# Antibody interface design against a Nocardia nuclear transport factor 2 family protein

Target sequence, possibly one domain of the protein: MDQTVTAILGAIEADDWTTFAKLVHPYVHWSESGHITRGRTRVMAMLAGRPHNGDSTPPARAYELRDGQVYRWTS

Starting antibody Fv, heavy-chain and light-chain variable domains: VH: EVQLVQSGAEVKKPGASVKVSCKASGYDFTVYTIHWVRQAPGQGLEWIGGILPLNGYTIYRRKFQGRVTMTADTSTSTVYMELSSLRSEDTAVYYCARRELSPFDYWGQGTLVTVSS VL: DVQVTQSPSSLSASVGDRVTITCRSSQSLDFGDGIHLLSWYLHKPGKAPQLLIYEASTRASGVPDRFSGSGSGTDFTLTISSLQPEDFATYYCMQNYDDIRTFGQGTKVEIK

This is the structural model for those sequences.
Amino acid sequence: MDQTVTAILGAIEADDWTTFAKLVHPYVHWSESGHITRGRTRVMAMLAGRPHNGDSTPPARAYELRDGQVYRWTS
Amino acid sequence: EVQLVQSGAEVKKPGASVKVSCKASGYDFTVYTIHWVRQAPGQGLEWIGGILPLNGYTIYRRKFQGRVTMTADTSTSTVYMELSSLRSEDTAVYYCARRELSPFDYWGQGTLVTVSS
Amino acid sequence: DVQVTQSPSSLSASVGDRVTITCRSSQSLDFGDGIHLLSWYLHKPGKAPQLLIYEASTRASGVPDRFSGSGSGTDFTLTISSLQPEDFATYYCMQNYDDIRTFGQGTKVEIK
């Protein structure tokens, strides 16, 4: 699995939103099965609201970077 | 208080290289990208590129690719921009700027680089 | 690359005048939810550029109320409602929708 994807999933699993914010662009387009959440703050709120019983956040199939941060996440 | 403080003016000959520093303070240096923008005499602002200090990721405008290198030293909270194979048209004031959300919210004071024979 | 073009290139105005500067992008800057990734800067000789407006219409901290931004999609406007002596400067728009940033050519505002 790609290192960027692994680092982001690890941050989510650990509730490490400081690390997440370093890896993810403020204006991220976060798409899961066609449902798009826009903006890092909204994405963190969505992800933090999920239960951590294993399998809630799928790895991205594709992502794009802007300035080295994930700007588009597609899973 | 966020500050970006740049190194002093430089005079170079054509074909040389210049390395300009930008020291950041007052914020988490590793989170915000630092970008370089220049203004040649009588010209507008021109974006050169940017760096994410967290991991050293860089992006450069195509016309500078191969001549510019940006690096970051997290121990000193300093970004460097090195421009090689200097030409007279590289004479400009060079600014570093911090990207917060999307705009450049804080700027360094500028560094005049003069390229003359 | 996304290109932005400003109009006019220069203008002369008196203190108290309403000044309007436009910026047109070669493609939409719409991020979503009404957010457009265009910013405006003021630049005076010998000084660093100063952020005025970001997200097309949001005033940066400390920027006087006489500065406002508007527009959507490809067409954007900076308005100075009542020009002050300290407003003589060159104004630049910048798109940051693309990872390659581009500035407009600038609009020089001069006193009559």

The site on this nuclear transport factor 2 family protein centred on two loops, His25 to Val28 and Asp67 to Gly68, with adjoining strand and helix residues. Numbering runs sequentially along each chain rather than following an antibody scheme.

In the starting design, target Tyr27 lay among heavy-chain Leu101 and Ser102 and light-chain Phe31, Leu37 and Glu55. Target Asp67 formed salt bridges with heavy-chain Arg99 and light-chain Arg101. CDR-L3 met target Arg66, while heavy-chain Val31 and Leu54 rested against target Lys22, on a helix.

All structures and binding outcomes here were predicted by computation, and none was measured. Each mutant was compared with the parent sequence, meaning the best design up to that point.

## CDR-L3 and the heavy-chain loops

The binder was altered by light-chain p.Tyr97Met, and its predicted grip stayed about as it was. Both residues hydrogen-bonded to target Arg66 through the CDR-L3 backbone, which probably explains why the side chain mattered little. Light-chain Asp33 gained packing against target Arg42. The parent sequence was kept.

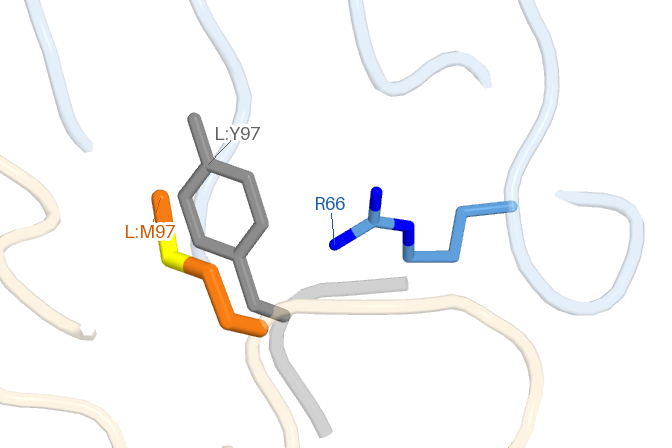
Light-chain p.Tyr97Met beside target Arg66, with the old side chain gray, the new one orange and target residues blue. Dashes in these pictures mark polar contacts in a single prediction; a bond that most other predictions lack is treated as absent in the text.

Heavy-chain p.Leu52Phe + p.Glu100Asp was logged as likely tighter than the parent sequence. In CDR-H2, Leu52 had touched target Gly68, and the broader phenylalanine ring reached Gln69 too. In CDR-H3, Glu100 had grazed target Pro26, whereas the shorter aspartate made no lasting contact. A flat ring may suit the exposed backbone around a glycine, but neither replacement was tested alone. Both were carried forward.

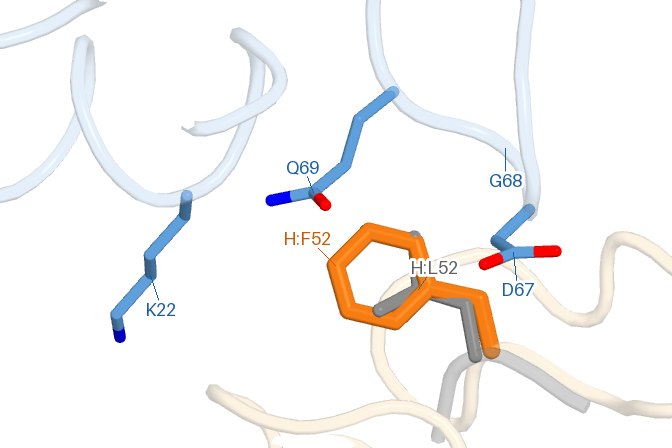
Heavy-chain p.Leu52Phe with target Lys22, Asp67, Gly68 and Gln69.

## Around target Tyr27 and Arg66

The light-chain p.Leu37His mutant was predicted to bind far less tightly than the parent sequence. Leu37, in CDR-L1, had packed against target Tyr27. With histidine, the complex could not be modelled reliably, so there were no new contacts to interpret. A polar, rigid ring may be a poor substitute for leucine's hydrophobic surface. Leucine stayed.

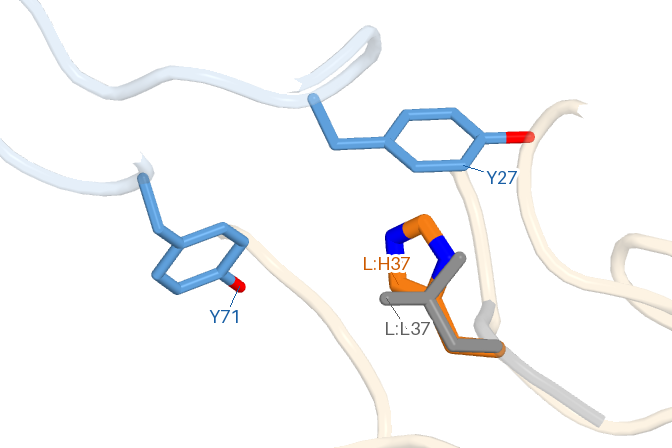
Light-chain p.Leu37His, laid onto the parent pose, with target Tyr27 and Tyr71.

What heavy-chain p.Thr33Ile + light-chain p.Asp99Ser did to predicted binding was leave it about level. In CDR-H1, isoleucine lay against target Asp67 as threonine had. In CDR-L3, serine hydrogen-bonded to target Arg66, where aspartate had packed. The parent's salt bridge from heavy-chain Asp28 to target Lys22 disappeared. These changes may have been small or may have cancelled, and neither replacement was retained.

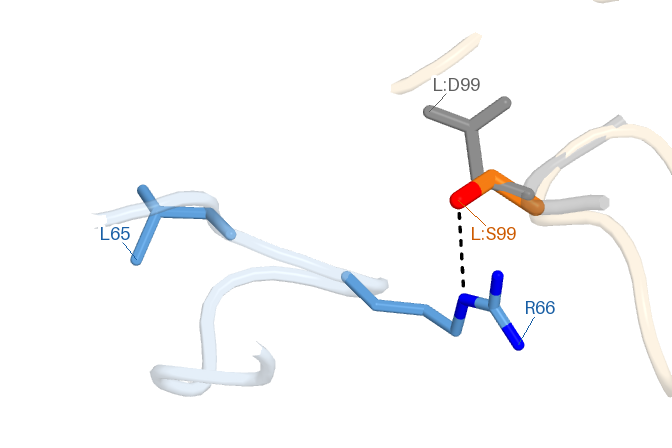
Light-chain p.Asp99Ser with target Leu65 and Arg66.

The effect of heavy-chain p.Leu101Tyr on modelled binding was roughly neutral. Old and new CDR-H3 side chains both covered target Pro26 and Tyr27. Leucine apparently already supplied the nonpolar surface those rings could use, and it remained in the parent sequence.

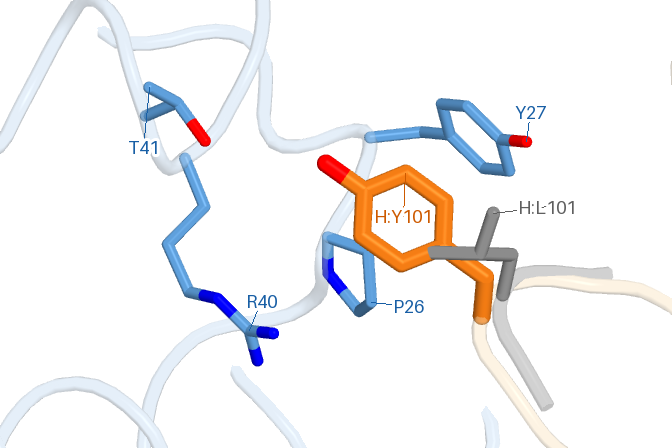
Heavy-chain p.Leu101Tyr with target Pro26, Tyr27, Arg40 and Thr41.

The computed outcome for light-chain p.Leu37Phe, against the parent sequence, was a loss. Leucine had sat against target Tyr27, but phenylalanine only brushed it. Since both side chains are hydrophobic, shape seemed to matter here as well, with branched leucine fitting better than either ring tried so far. The mutant was dropped.

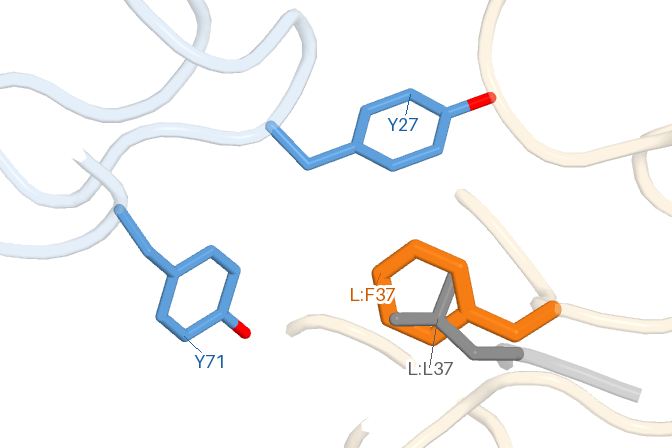
Light-chain p.Leu37Phe with target Tyr27 and Tyr71.

## CDR-H1, facing target Asp67 and Lys22

Heavy-chain p.Thr33Ser tightened the predicted grip. Threonine had packed against target Asp67, while serine, lacking the methyl group, hardly reached it. Heavy-chain Arg99, however, gained packing against that aspartate. The smaller residue may have let the charged pair settle together, although size was no simple guide, given that isoleucine had been tolerated in a double mutant. Serine was carried forward.

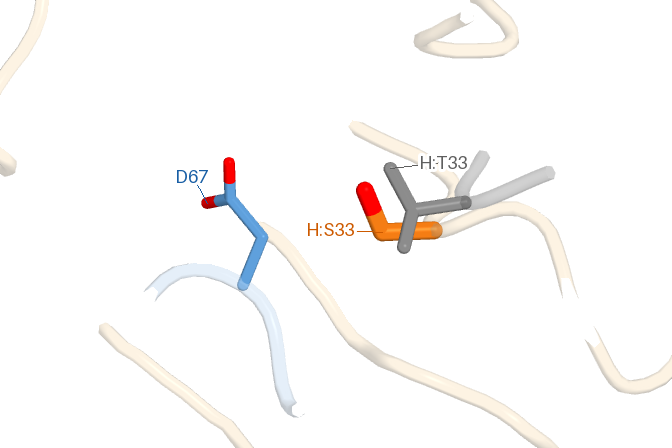
Heavy-chain p.Thr33Ser with target Asp67.

Heavy-chain p.Val31Ala was logged as likely much tighter than the parent sequence. Alanine kept valine's contact with target Lys22, and neighbouring heavy-chain Thr30 gained a hydrogen bond to that lysine. Packing was lost between heavy-chain Phe52 and target Asp67, and between light-chain Phe31 and target Arg38. Removing valine's branches plausibly gave the loop a better approach to the lysine. Alanine entered the parent sequence.

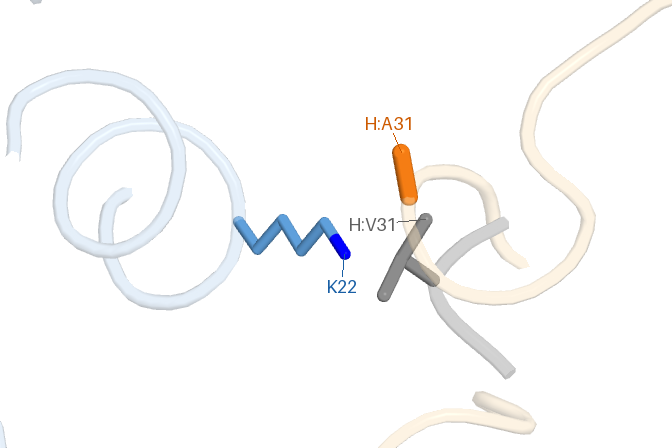
Heavy-chain p.Val31Ala with target Lys22.

The heavy-chain p.Asp28Arg mutant was predicted to bind less tightly than the parent sequence. Aspartate had formed a salt bridge with target Lys22, and arginine put a positive charge near the lysine instead. Exchanging attraction for repulsion was the likely cause. Aspartate was kept.

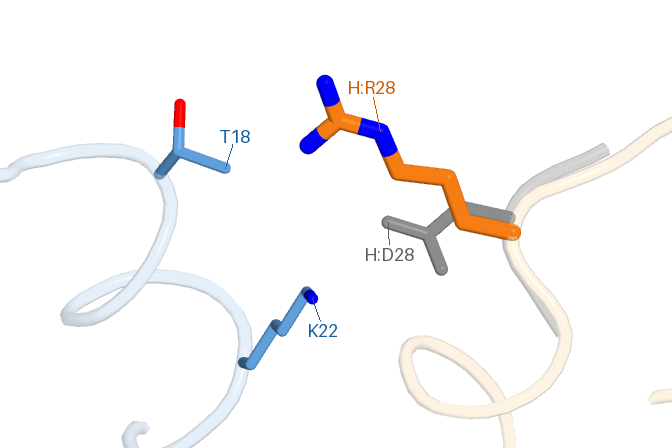
Heavy-chain p.Asp28Arg with target Thr18 and Lys22.

## CDR-L2, CDR-H3 and CDR-L1

Light-chain p.Thr58Arg left predicted binding much as it was. Neither side chain at this CDR-L2 position held a contact with the target, so the added charge presumably lay too far away to matter. The parent sequence stood.

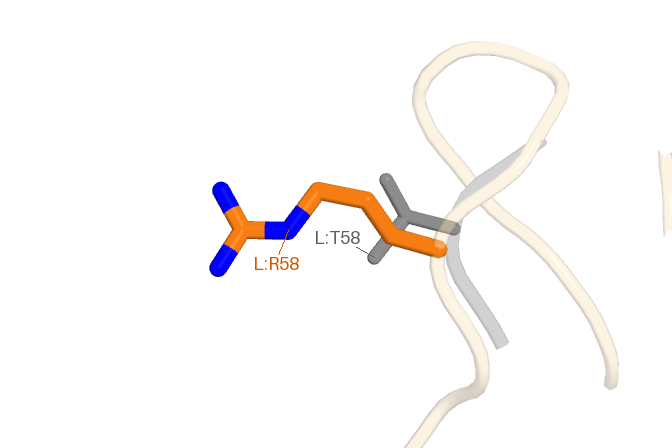
Light-chain p.Thr58Arg, with no target residue near enough to draw.

The effect of heavy-chain p.Arg99Tyr + light-chain p.Leu37Trp on computed binding was strongly negative. Arg99 had made a salt bridge to target Asp67 and a hydrogen bond to Gln69, whereas tyrosine only skimmed target Arg66 and Asp67. Tryptophan kept leucine's contact with target Tyr27 and extended to Arg66.

Elsewhere, heavy-chain Ser102 and light-chain Phe31 came away from target Tyr27. Light-chain Asn96 gained a hydrogen bond to target Arg66, but light-chain Arg101 now sat near that like charge. The lost salt bridge and the bulky tryptophan could each have contributed, and both replacements were discarded.

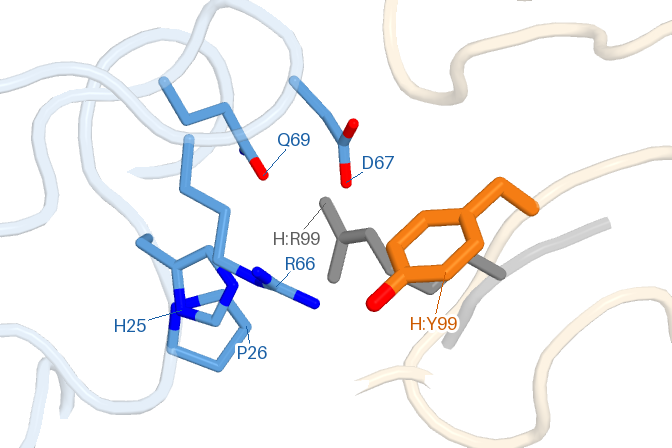
Heavy-chain p.Arg99Tyr with target His25, Pro26, Arg66, Asp67 and Gln69.

The predicted outcome for heavy-chain p.Leu101Met, relative to the parent sequence, was a wash. Methionine lay over target Pro26 and Tyr27, as leucine and tyrosine had, suggesting that this position accepted sizeable hydrophobic groups of varied shape. Leucine was retained.

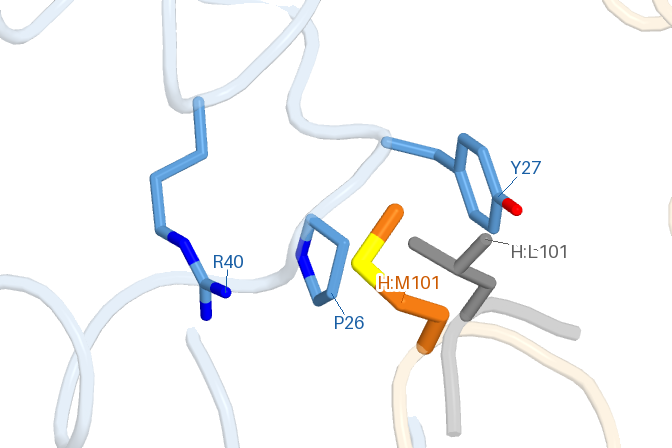
Heavy-chain p.Leu101Met with target Pro26, Tyr27 and Arg40.

The binder was altered by light-chain p.Asp30Tyr + p.Phe31Tyr, and its modelled grip tightened. Position 30 of CDR-L1 had no persistent target contact before or after. Phe31 had packed against target Tyr27 and His29. Tyrosine there kept those contacts, reached target Arg38, and hydrogen-bonded to the target backbone at Tyr27, Val28 and Gly39. The new hydroxyl offered a plausible explanation, though the replacements were not tested separately. Both were carried forward.

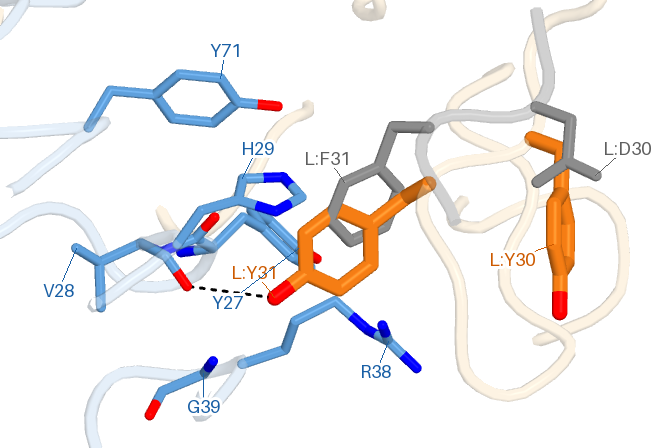
Light-chain p.Asp30Tyr + p.Phe31Tyr with target Tyr27, Val28, His29, Arg38, Gly39 and Tyr71.

## Across both target loops

Heavy-chain p.Ser33Phe + light-chain p.Tyr31Phe was logged as likely far looser than the parent sequence. Heavy-chain Phe33 packed against target Asp67, which serine had scarcely met. Light-chain Phe31 still contacted target Tyr27, His29 and Arg38 but lacked the hydrogen bonds to the backbone, and light-chain Glu55 lost its packing against target Tyr27. A large nonpolar ring beside a carboxylate, the missing hydroxyl, or both may have been responsible. Neither replacement was kept.

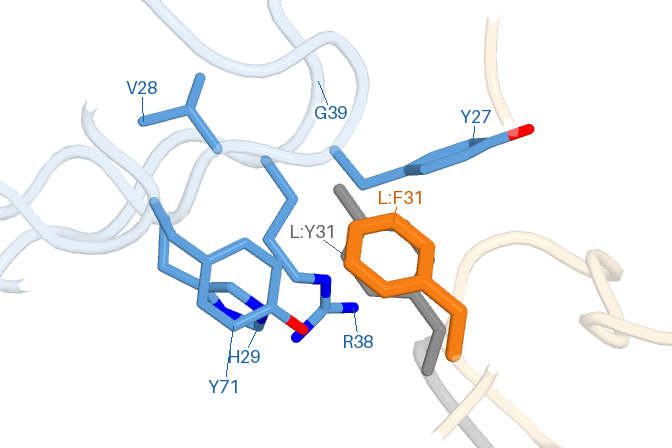
Light-chain p.Tyr31Phe with target Tyr27, Val28, His29, Arg38, Gly39 and Tyr71.

The heavy-chain p.Ala31Gln + p.Phe52Thr mutant was computed to bind less tightly than the parent sequence. Alanine had rested on target Lys22, while glutamine made only glancing contact with Lys22 and Gln69. Threonine exchanged phenylalanine's packing against target Gly68 and Gln69 for Asp67 and Gly68, adding a hydrogen bond to the Asp67 backbone.

Light-chain Asp33 and Asp99 lost their salt bridges to target Arg38 and Arg66, respectively, and Asp99 came near the negative charge of target Asp67. Such distant changes suggested a shift in how the whole binder sat. The parent sequence was kept.

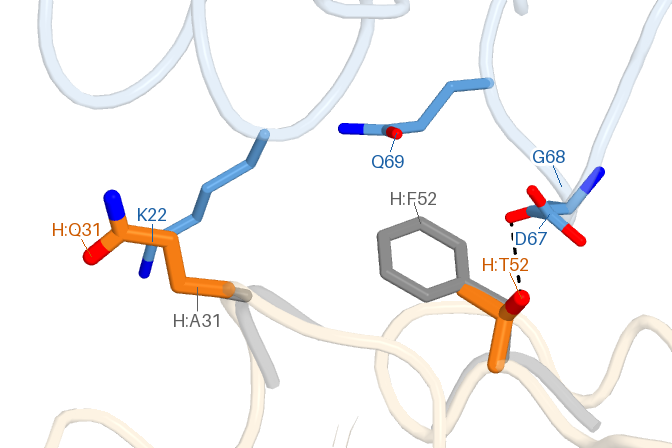
Heavy-chain p.Ala31Gln + p.Phe52Thr with target Lys22, Asp67, Gly68 and Gln69.

What heavy-chain p.Arg99Thr did to predicted binding was weaken it greatly. Arginine's packing and salt bridge with target Asp67 vanished, as did its hydrogen bond to Gln69, and threonine found no stable partner on the target. Light-chain Asp99 again approached target Asp67. New backbone hydrogen bonds, from heavy-chain Leu101 to target Tyr27 and from light-chain Asn96 to target Arg66, did not make up the loss. This single replacement pointed to a need for arginine's reach and charge, and it was rejected.

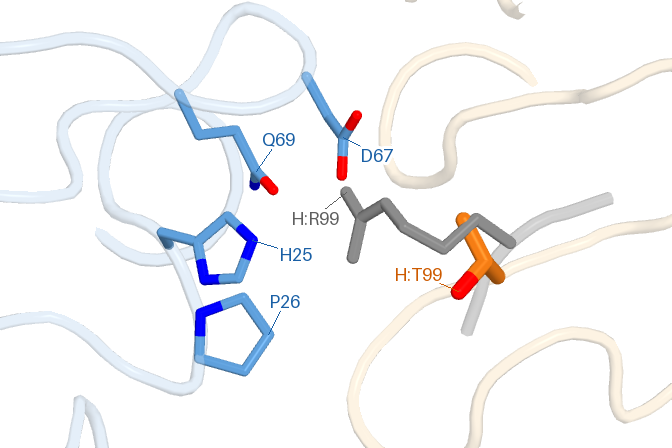
Heavy-chain p.Arg99Thr with target His25, Pro26, Asp67 and Gln69.

The effect of heavy-chain p.Ser102Ala on predicted binding was about neutral. Serine had touched target Tyr27, whereas alanine held no contact. Heavy-chain Arg99 gained packing against target His25, and heavy-chain Leu101 gained a backbone hydrogen bond to target Tyr27, while light-chain Asp99 lost its salt bridge to target Arg66. These changes may have balanced. Serine stayed.

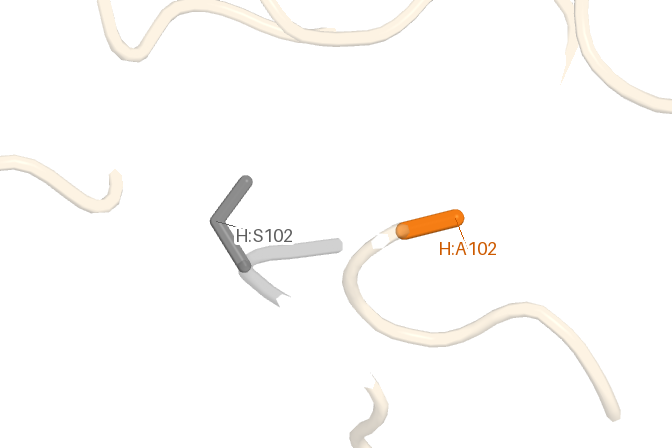
Heavy-chain p.Ser102Ala, with the parent binder laid onto the new pose and no target residue near enough to draw.

The modelled outcome for heavy-chain p.Phe52Leu + light-chain p.Leu37Thr, compared with the parent sequence, was a loss. Heavy-chain Leu52 contacted target Asp67 and Gly68 instead of Gly68 and Gln69. Light-chain Thr37 still touched target Tyr27, now joined by light-chain Ile35. Light-chain Tyr31 traded target Arg38 for Tyr71, and light-chain Asp33 lost its salt bridge to target Arg38. Either smaller side chain might have filled its space less well. Neither was adopted.

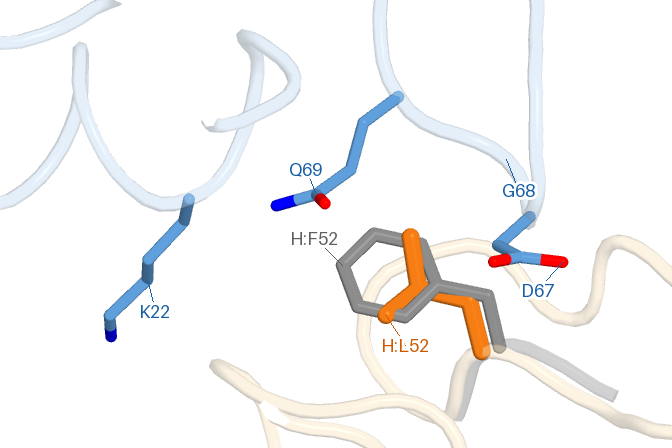
Heavy-chain p.Phe52Leu with target Lys22, Asp67, Gly68 and Gln69.

## The whole interface

The best design carried heavy-chain p.Val31Ala + p.Thr33Ser + p.Leu52Phe + p.Glu100Asp and light-chain p.Asp30Tyr + p.Phe31Tyr. It was predicted to bind far better than the starting design, with a confidently modelled interface.

Final sequence: VH: EVQLVQSGAEVKKPGASVKVSCKASGYDFTAYSIHWVRQAPGQGLEWIGGIFPLNGYTIYRRKFQGRVTMTADTSTSTVYMELSSLRSEDTAVYYCARRDLSPFDYWGQGTLVTVSS VL: DVQVTQSPSSLSASVGDRVTITCRSSQSLYYGDGIHLLSWYLHKPGKAPQLLIYEASTRASGVPDRFSGSGSGTDFTLTISSLQPEDFATYYCMQNYDDIRTFGQGTKVEIK

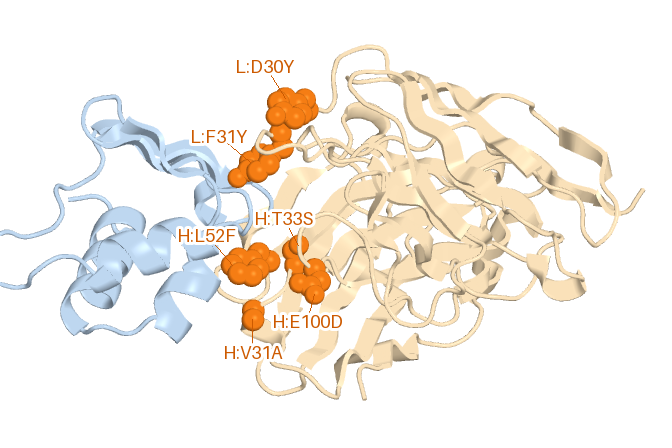
The whole final complex, with the target pale blue, the binder pale orange and side chains that differ from the start as orange spheres.

At target Asp67, the predictions favored a long, positive side chain, heavy-chain Arg99, with a small serine at heavy-chain position 33. Heavy-chain Phe52 covered adjacent target Gly68 and Gln69, although its support came only from double mutants. At target Lys22, they favored an acid at heavy-chain position 28 and a compact alanine at 31, alongside the hydrogen bond from heavy-chain Thr30.

Around target Tyr27, they favored aliphatic leucine at light-chain position 37 and, again on paired evidence, tyrosine at light-chain position 31, whose hydroxyl could reach the target backbone. Heavy-chain position 101 accepted leucine, methionine or tyrosine. Light-chain Asp33 and Asp99 complemented the target's arginines, and light-chain Arg101 its Asp67, though none was tested alone. The replacements at light-chain positions 58 and 97 and heavy-chain position 102 made little difference.

The predictions argued against removing heavy-chain Arg99, placing a positive charge beside target Lys22, or putting a ring at light-chain position 37. Less certainly, they also disfavored larger side chains at heavy-chain position 31 and an aromatic one at heavy-chain position 33.